The target was the dinitrogenase iron-molybdenum cofactor biosynthesis domain-containing protein from Desulfurococcus mucosus, with the sequence: MKYVLITVRDDEVSSFEAAEKLLVYDVEEGRPVKSLGRPVTPDLLEDVVEEYDAWVLFTRGITRENREPVEEAGIKIVETRAGSVVDVVKEFFTW

The starting design was a 72-residue minibinder: SLELVDATADVEVEDDGFYIFDASMVIGDREYPGLVFARVDLDEPENPAKFAYEDEDGNSVLRDVTVRLVPN

Co-folded model of the target and the binder:
């Protein structure tokens, strides 16, 4: 898998519900390759899983109501307190 | 295939690169499901990785681990 998903608002990692865009991030090249705008919904994530084979979502949090359909779409949710996309990368993809 | 040290996973590995996969790991006296984030170099028998899981109290934890290449 080369792509992961990050929910973003104002260029920072956000909760799923507060997100303005969904970022598709290339972990091998260390850069975003796609930014999908509002609304960020479970249906949008289903489309992205199919297109990018991206099934890991980094977010600050998600409500129970949204967690169930997201997980039913085959997406693993990783909750993070990172403030920026760079911080997520440093936390999970630096050894 | 990749094998997390002290854990089991089935992941096909044909190229160098980053891999994310489900695994379970025994930590203390409990087994925890989680995600492994690994950087694999096929020339190295063991590679550094991270294991993300949720502990007994519901806290998200990120642990440094090692993955091992295992023959198919």
């Amino acid at each position: 898998m080369k792509y992961v998903l990050i929910t973003v608002r104002d260029d920072e990692v956000s909760s799923f519900e507060a997100a303005e865009k969904l970022l598709v991030y290339d972990v091998e090249e260390g850069r975003p390759v796609k930014s999908l705008g509002r609304p960020v919904t479970p249906d949008l994530l289903e489309d992205v899983v199919e297109e990018y084979d991206a099934w890991v979502l980094f977010t600050r949090g998600i409500t129970r109501e949204n967690r169930e359909p997201v997980e039913e779409a085959g997406i693993k949710i990783v909750e993070t307190r990172a403030g920026s996309v760079v911080d997520v990368v440093k936390e999970f993809f630096t050894w | 295939s990749l094998e997390l040290v002290d854990a089991t996973a089935d992941v096909e590995v044909e190229d160098d690169g980053f891999y994310i996969f489900d695994a379970s790991m025994v930590i203390g006296d409990r087994e925890y499901p989680g995600l492994v984030f690994a950087r694999v170099d096929l020339d190295e028998p063991e590679n550094p990785a991270k294991f993300a899981y949720e502990d007994e109290d519901g806290n998200s934890v990120l642990r440094d681990v090692t993955v091992r290449l295992v023959p198919n």

The site was largely hydrophobic, formed by the target's C-terminal residues Glu91, Phe92, Phe93 and Trp95 together with Met1, Val27, Trp55, Val56, Phe58 and Lys76. The binder covered it with side chains from its strands: Phe18, Ile20, Leu35, Phe37, Arg39, Pro48, Lys50 and Leu62. Binder Asp22 formed a salt bridge with target Lys76. All structures and binding effects described here were computed, and none was measured experimentally.

Each candidate was made from, and compared with, the best design so far, called the template. All replacements were in the binder.

The first candidate, Asp16Glu, left predicted binding essentially unchanged. Neither acid made steady contact with the target from this loop. The backbone hydrogen bond from binder Phe37 to target Trp95 disappeared at no evident cost, and the starting design remained the template.

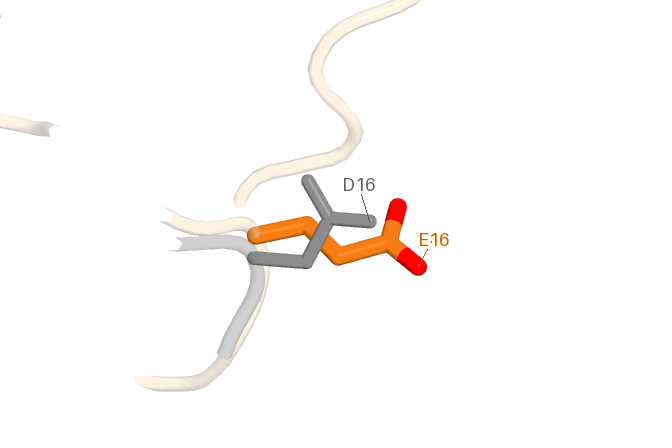
Asp16Glu, with no target residue close enough to draw; close-ups show old side chains in gray, new ones in orange and target residues in blue. In every panel, a dashed line is a polar contact in that particular model; the text goes by what most predictions agree on, which may be fewer bonds.

Pro48Val with Leu62Arg had a neutral predicted effect and was not kept. Valine lay against target Trp95 as proline had. Arginine preserved leucine's contacts with target Glu91 and Phe92 and added a salt bridge to Glu91, while binder Phe37 lost its backbone hydrogen bond. Exposed salt bridges often yield little because water competes for both charges.

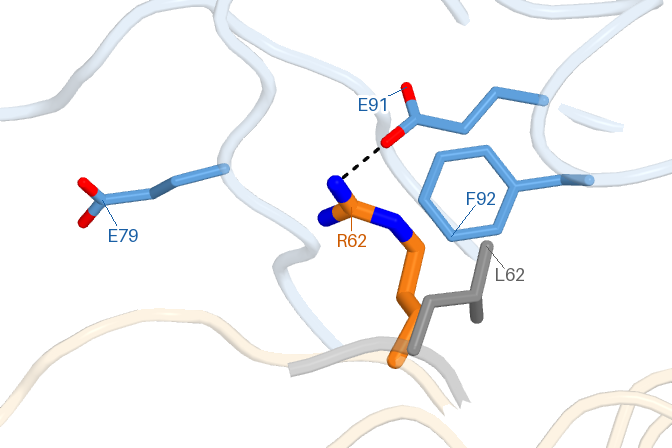
Leu62Arg with target Glu79, Glu91 and Phe92.

With Glu54Thr and Val70Leu, the modelled interface was about as good as before, and the template stayed. Neither position engaged the target steadily. Elsewhere, binder Leu35 reached target Val56 and binder Arg39 hydrogen-bonded to the backbone of target Phe93, but the Phe37 backbone bond was lost.

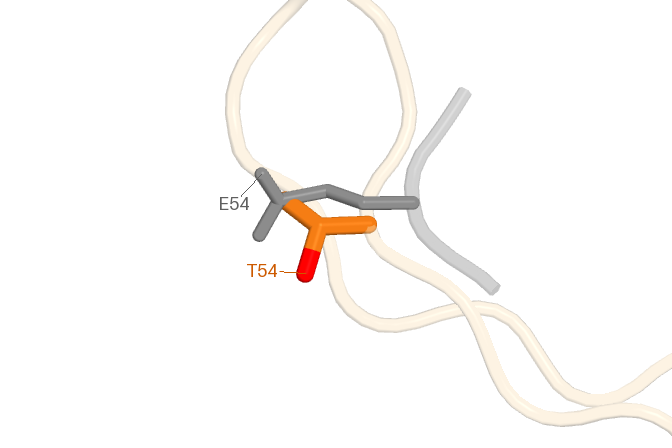
Glu54Thr, with no target residue near enough to show.

Ala49Ile made no appreciable difference to predicted binding and was set aside. The larger side chain only grazed target Trp95, as alanine had, so it apparently buried little additional surface.

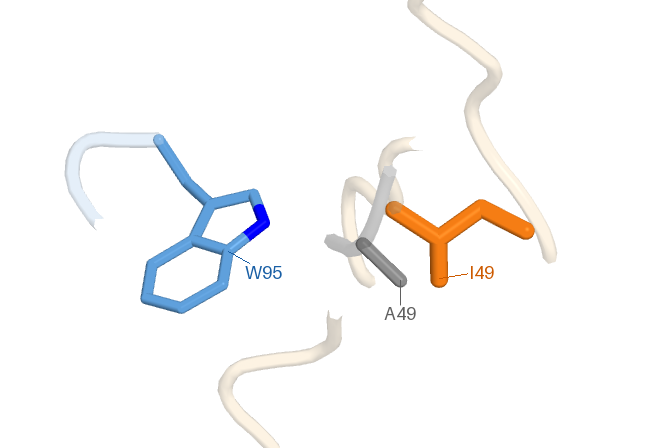
Ala49Ile beside target Trp95.

Predicted binding was much stronger with Phe18Ile and Glu44Lys, and this candidate became the template. On the second strand, Phe18 had rested against target Val27 and Trp95; isoleucine touched these as well as Glu28 and Phe93. Binder Ile20 also gained contact with target Lys2, and Leu35 with target Val56. Loop position 44 made no steady contact with either charge. The compact, branched isoleucine may have let the sheet settle closer, although the two replacements were never tested separately.

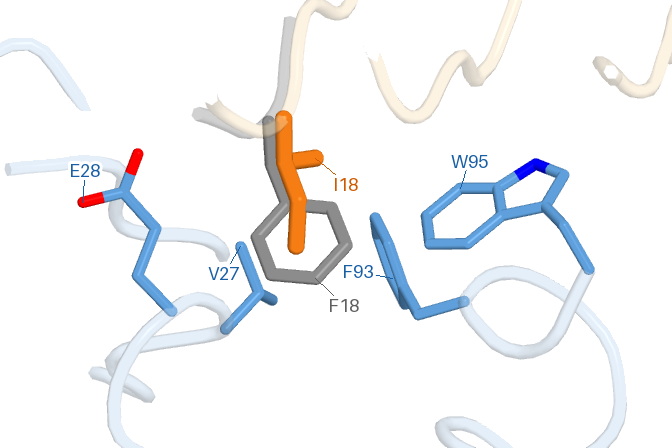
Phe18Ile among target Val27, Glu28, Phe93 and Trp95.

Tyr19Glu produced no clear change in the modelled interface and was not adopted. Tyrosine had made no steady contact, and glutamate merely brushed target Lys2 without forming a salt bridge.

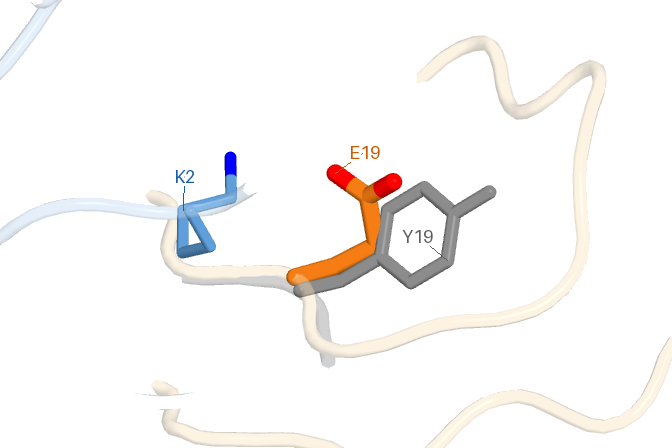
Tyr19Glu near target Lys2.

The predicted effect of Phe37Glu was strongly negative, and the candidate was dropped. From the third strand, Phe37 had nestled against target Phe58, Phe92 and Phe93 while its backbone bonded to Trp95. The variant could not be placed reliably on the target, so its contacts were unknown. A carboxylate would probably be costly to bury among these aromatic rings.

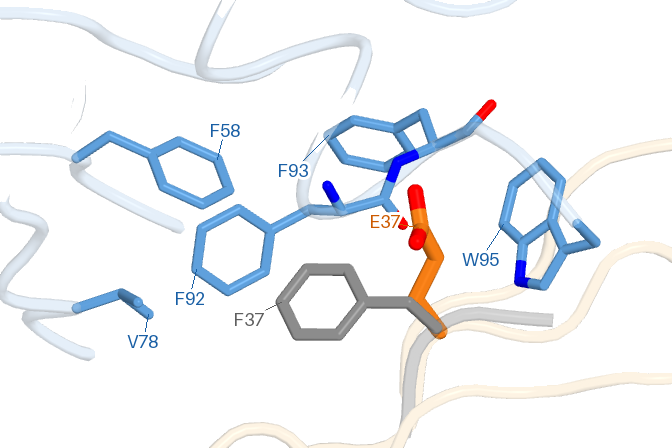
Phe37Glu laid onto the template's pose, with target Phe58, Val78, Phe92, Phe93 and Trp95.

Phe37Ile with Ala52Val left predicted binding at about the template's level and was not carried forward. Isoleucine gave up target Phe58 but contacted Phe92, Phe93 and Trp95 and kept the backbone bond. Valine met target Phe92 more fully than alanine had, and binder Ser60 hydrogen-bonded to the backbone of target Glu79. At least alongside Val52, position 37 appeared to need hydrophobic character more than an aromatic ring.

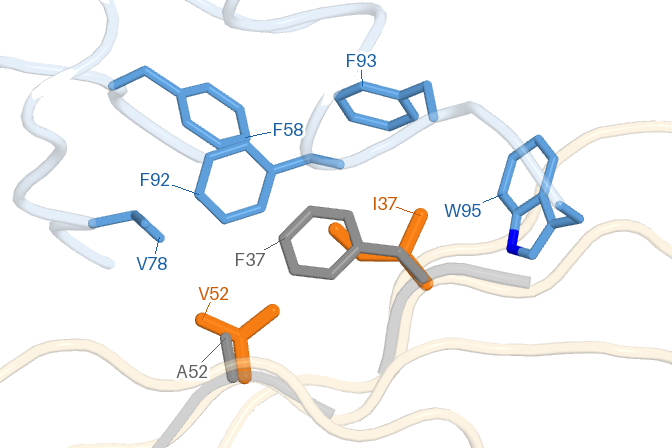
Phe37Ile and Ala52Val with target Phe58, Val78, Phe92, Phe93 and Trp95.

For Ala52Ser, the predicted effect was negligible, and the template was retained. Serine also made fuller contact with target Phe92, and the bond from binder Ser60 to target Glu79 reappeared. Position 52 thus seemed to tolerate small side chains of either polarity.

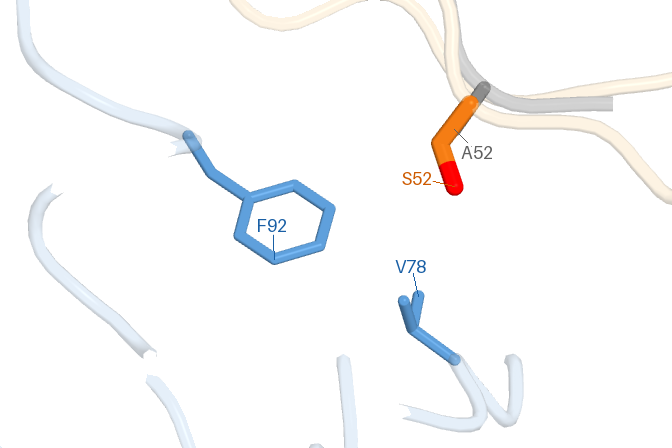
Ala52Ser with target Val78 and Phe92.

The modelled interface deteriorated sharply with Asp22Asn and Ala49Pro, which were discarded. Neutral asparagine lost the salt bridge to target Lys76 and only skimmed that residue and Trp55. Proline, which lacks a backbone amide hydrogen, may have distorted the fourth strand: its binder neighbours Pro48 and Lys50 lost contact with target Trp95 and Phe92, respectively. The Phe37 backbone bond also vanished, although binder Asn47 now touched target Trp95. Either replacement, or both, could have been responsible.

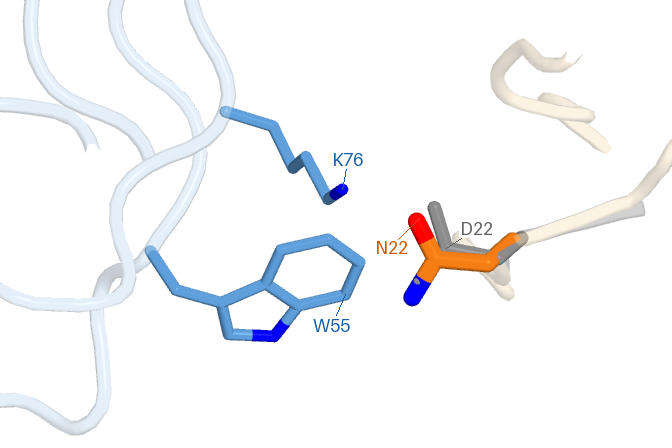
Asp22Asn with target Trp55 and Lys76.

Leu35Tyr combined with Ser60Arg made predicted binding far weaker, and neither was kept. Leucine had fitted against target Trp55, Val56 and Lys76, whereas tyrosine left the first two and lay against Lys76 and Val78. Binder Phe37 also reached Val78. Where serine had scarcely met target Glu79, arginine formed a salt bridge and a hydrogen bond to its backbone, and also touched Thr80. Tyrosine may have been too bulky for its niche, but a penalty from the arginine could not be excluded.

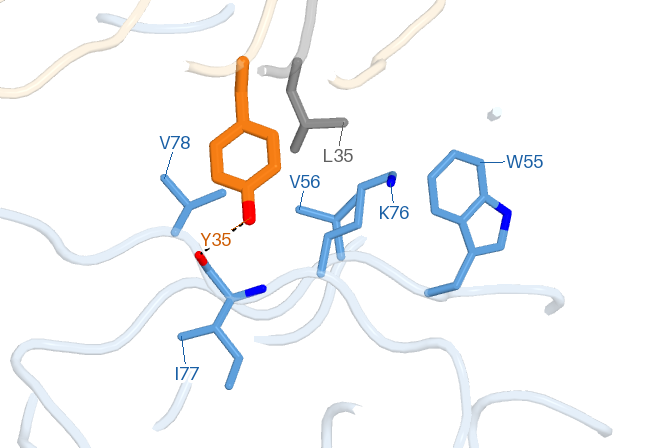
Leu35Tyr with target Trp55, Val56, Lys76, Ile77 and Val78.

Ala7Gly had a positive predicted effect and was incorporated into the template. Neither residue at this loop position touched the target steadily, and binder Lys50 lost its nonpolar contacts with target Phe92 and Trp95. The contacts did not explain the gain.

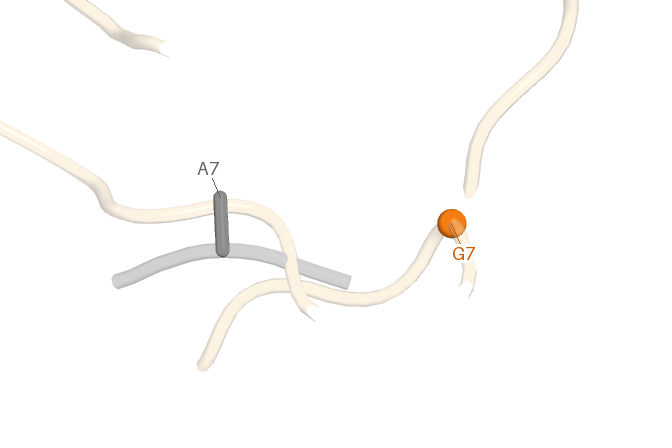
Ala7Gly, with the old binder laid onto the new pose and no target residue close enough to draw.

After Leu4Ile, predicted binding was much the same, so leucine stayed. Both isomers sat in the N-terminal loop without steady contact with the target.

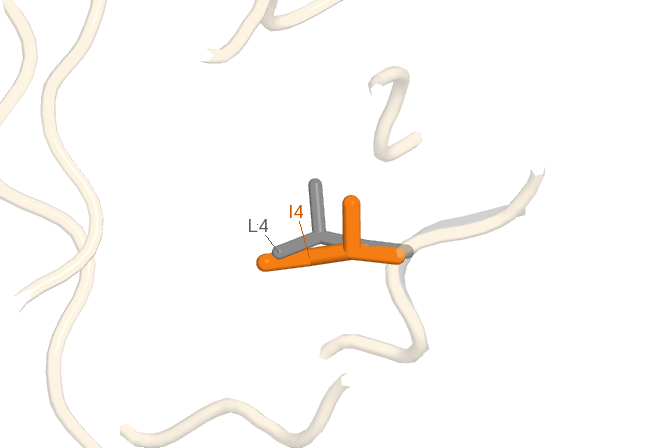
Leu4Ile, with no target residue within drawing range.

Gly28Asp neither improved nor worsened the modelled interface appreciably and was not retained. Like glycine, the aspartate found no steady partner on the target from this loop.

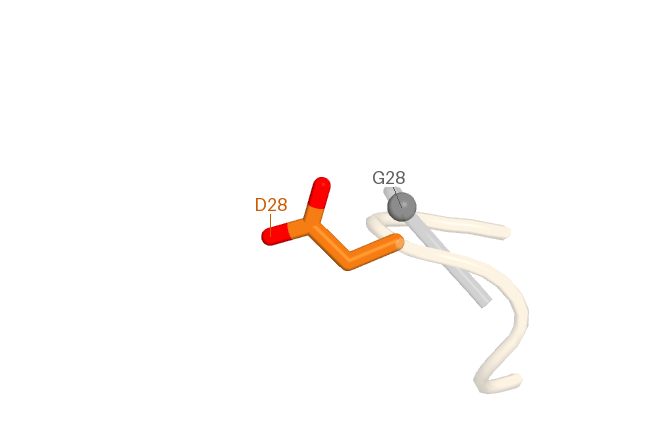
Gly28Asp, with no target residue near enough to include.

Lys50Arg had a large negative predicted effect, and lysine was kept. In the template, this fourth-strand residue hydrogen-bonded to the backbones of target Glu91 and Thr94. Arginine made the same bonds, so the contacts did not account for the loss. Its broad, flat guanidinium group may have fitted this spot less well than lysine's compact ammonium group.

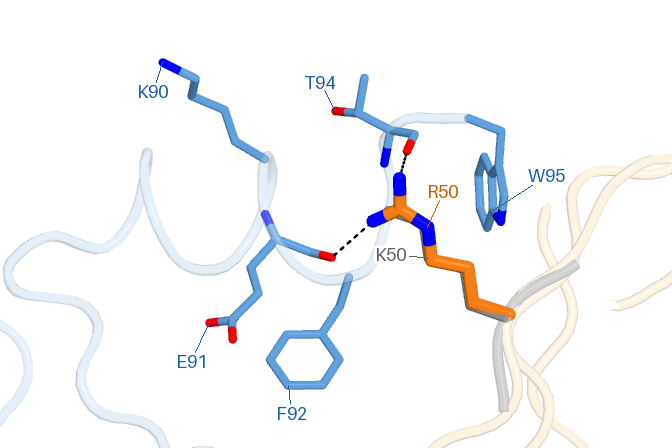
Lys50Arg with target Lys90, Glu91, Phe92, Thr94 and Trp95.

The modelled interface improved with Leu35Val, which was adopted. Valine kept leucine's contacts with target Trp55, Val56 and Lys76. Binder Phe37 now reached target Val56, binder Lys50 regained target Phe92, and binder Glu54 formed a salt bridge with target Arg67. Binder Ile18 lost a backbone hydrogen bond to target Glu28, and Ile20 lost contact with target Val56. Valine is shorter and well suited to strands, and may have allowed a closer fit, consistent with the poor result of the tyrosine-containing candidate.

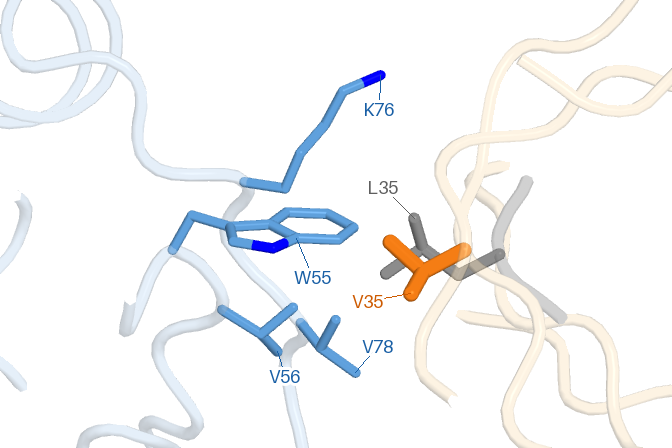
Leu35Val with target Trp55, Val56, Lys76 and Val78.

This candidate was the best overall, carrying Ala7Gly, Phe18Ile, Leu35Val and Glu44Lys. Its interface was modelled with confidence, and its predicted binding was much stronger than that of the starting design. Its sequence was: SLELVDGTADVEVEDDGIYIFDASMVIGDREYPGVVFARVDLDKPENPAKFAYEDEDGNSVLRDVTVRLVPN

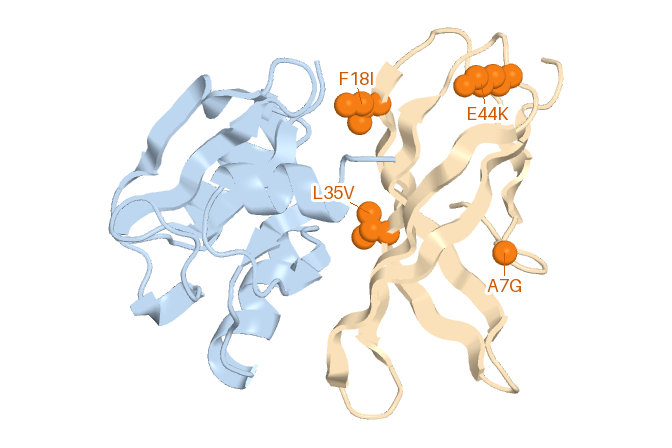
The final complex, with the target in pale blue, the binder in pale orange and side chains that differ from the start as orange spheres.

Overall, the predictions favored a sheet presenting compact hydrophobic side chains to the target's aromatic surface. The preferred binder had isoleucine at position 18 against target Val27, Phe93 and Trp95, isoleucine at 20 against Trp55 and Phe93, and valine at 35 against Trp55, Val56 and Lys76. Position 37 called for a hydrophobic residue, phenylalanine or possibly isoleucine, beside target Phe92 and Phe93. Binder Arg39 and Pro48 flanked target Trp95, and Leu62 covered target Glu91 and Phe92.

Among polar residues, the predictions favored lysine at binder position 50, bonded to the target backbone, and supported keeping Asp22 opposite target Lys76, although that residue was never replaced alone. They argued against glutamate at 37, arginine at 50, and the pairs Asp22Asn with Ala49Pro and Leu35Tyr with Ser60Arg. Glycine at 7 was favored for unclear reasons, while most other loop changes mattered little. Candidates that placed arginine next to target glutamates gained salt bridges but no predicted affinity, suggesting that hydrophobic fit should come first on this target.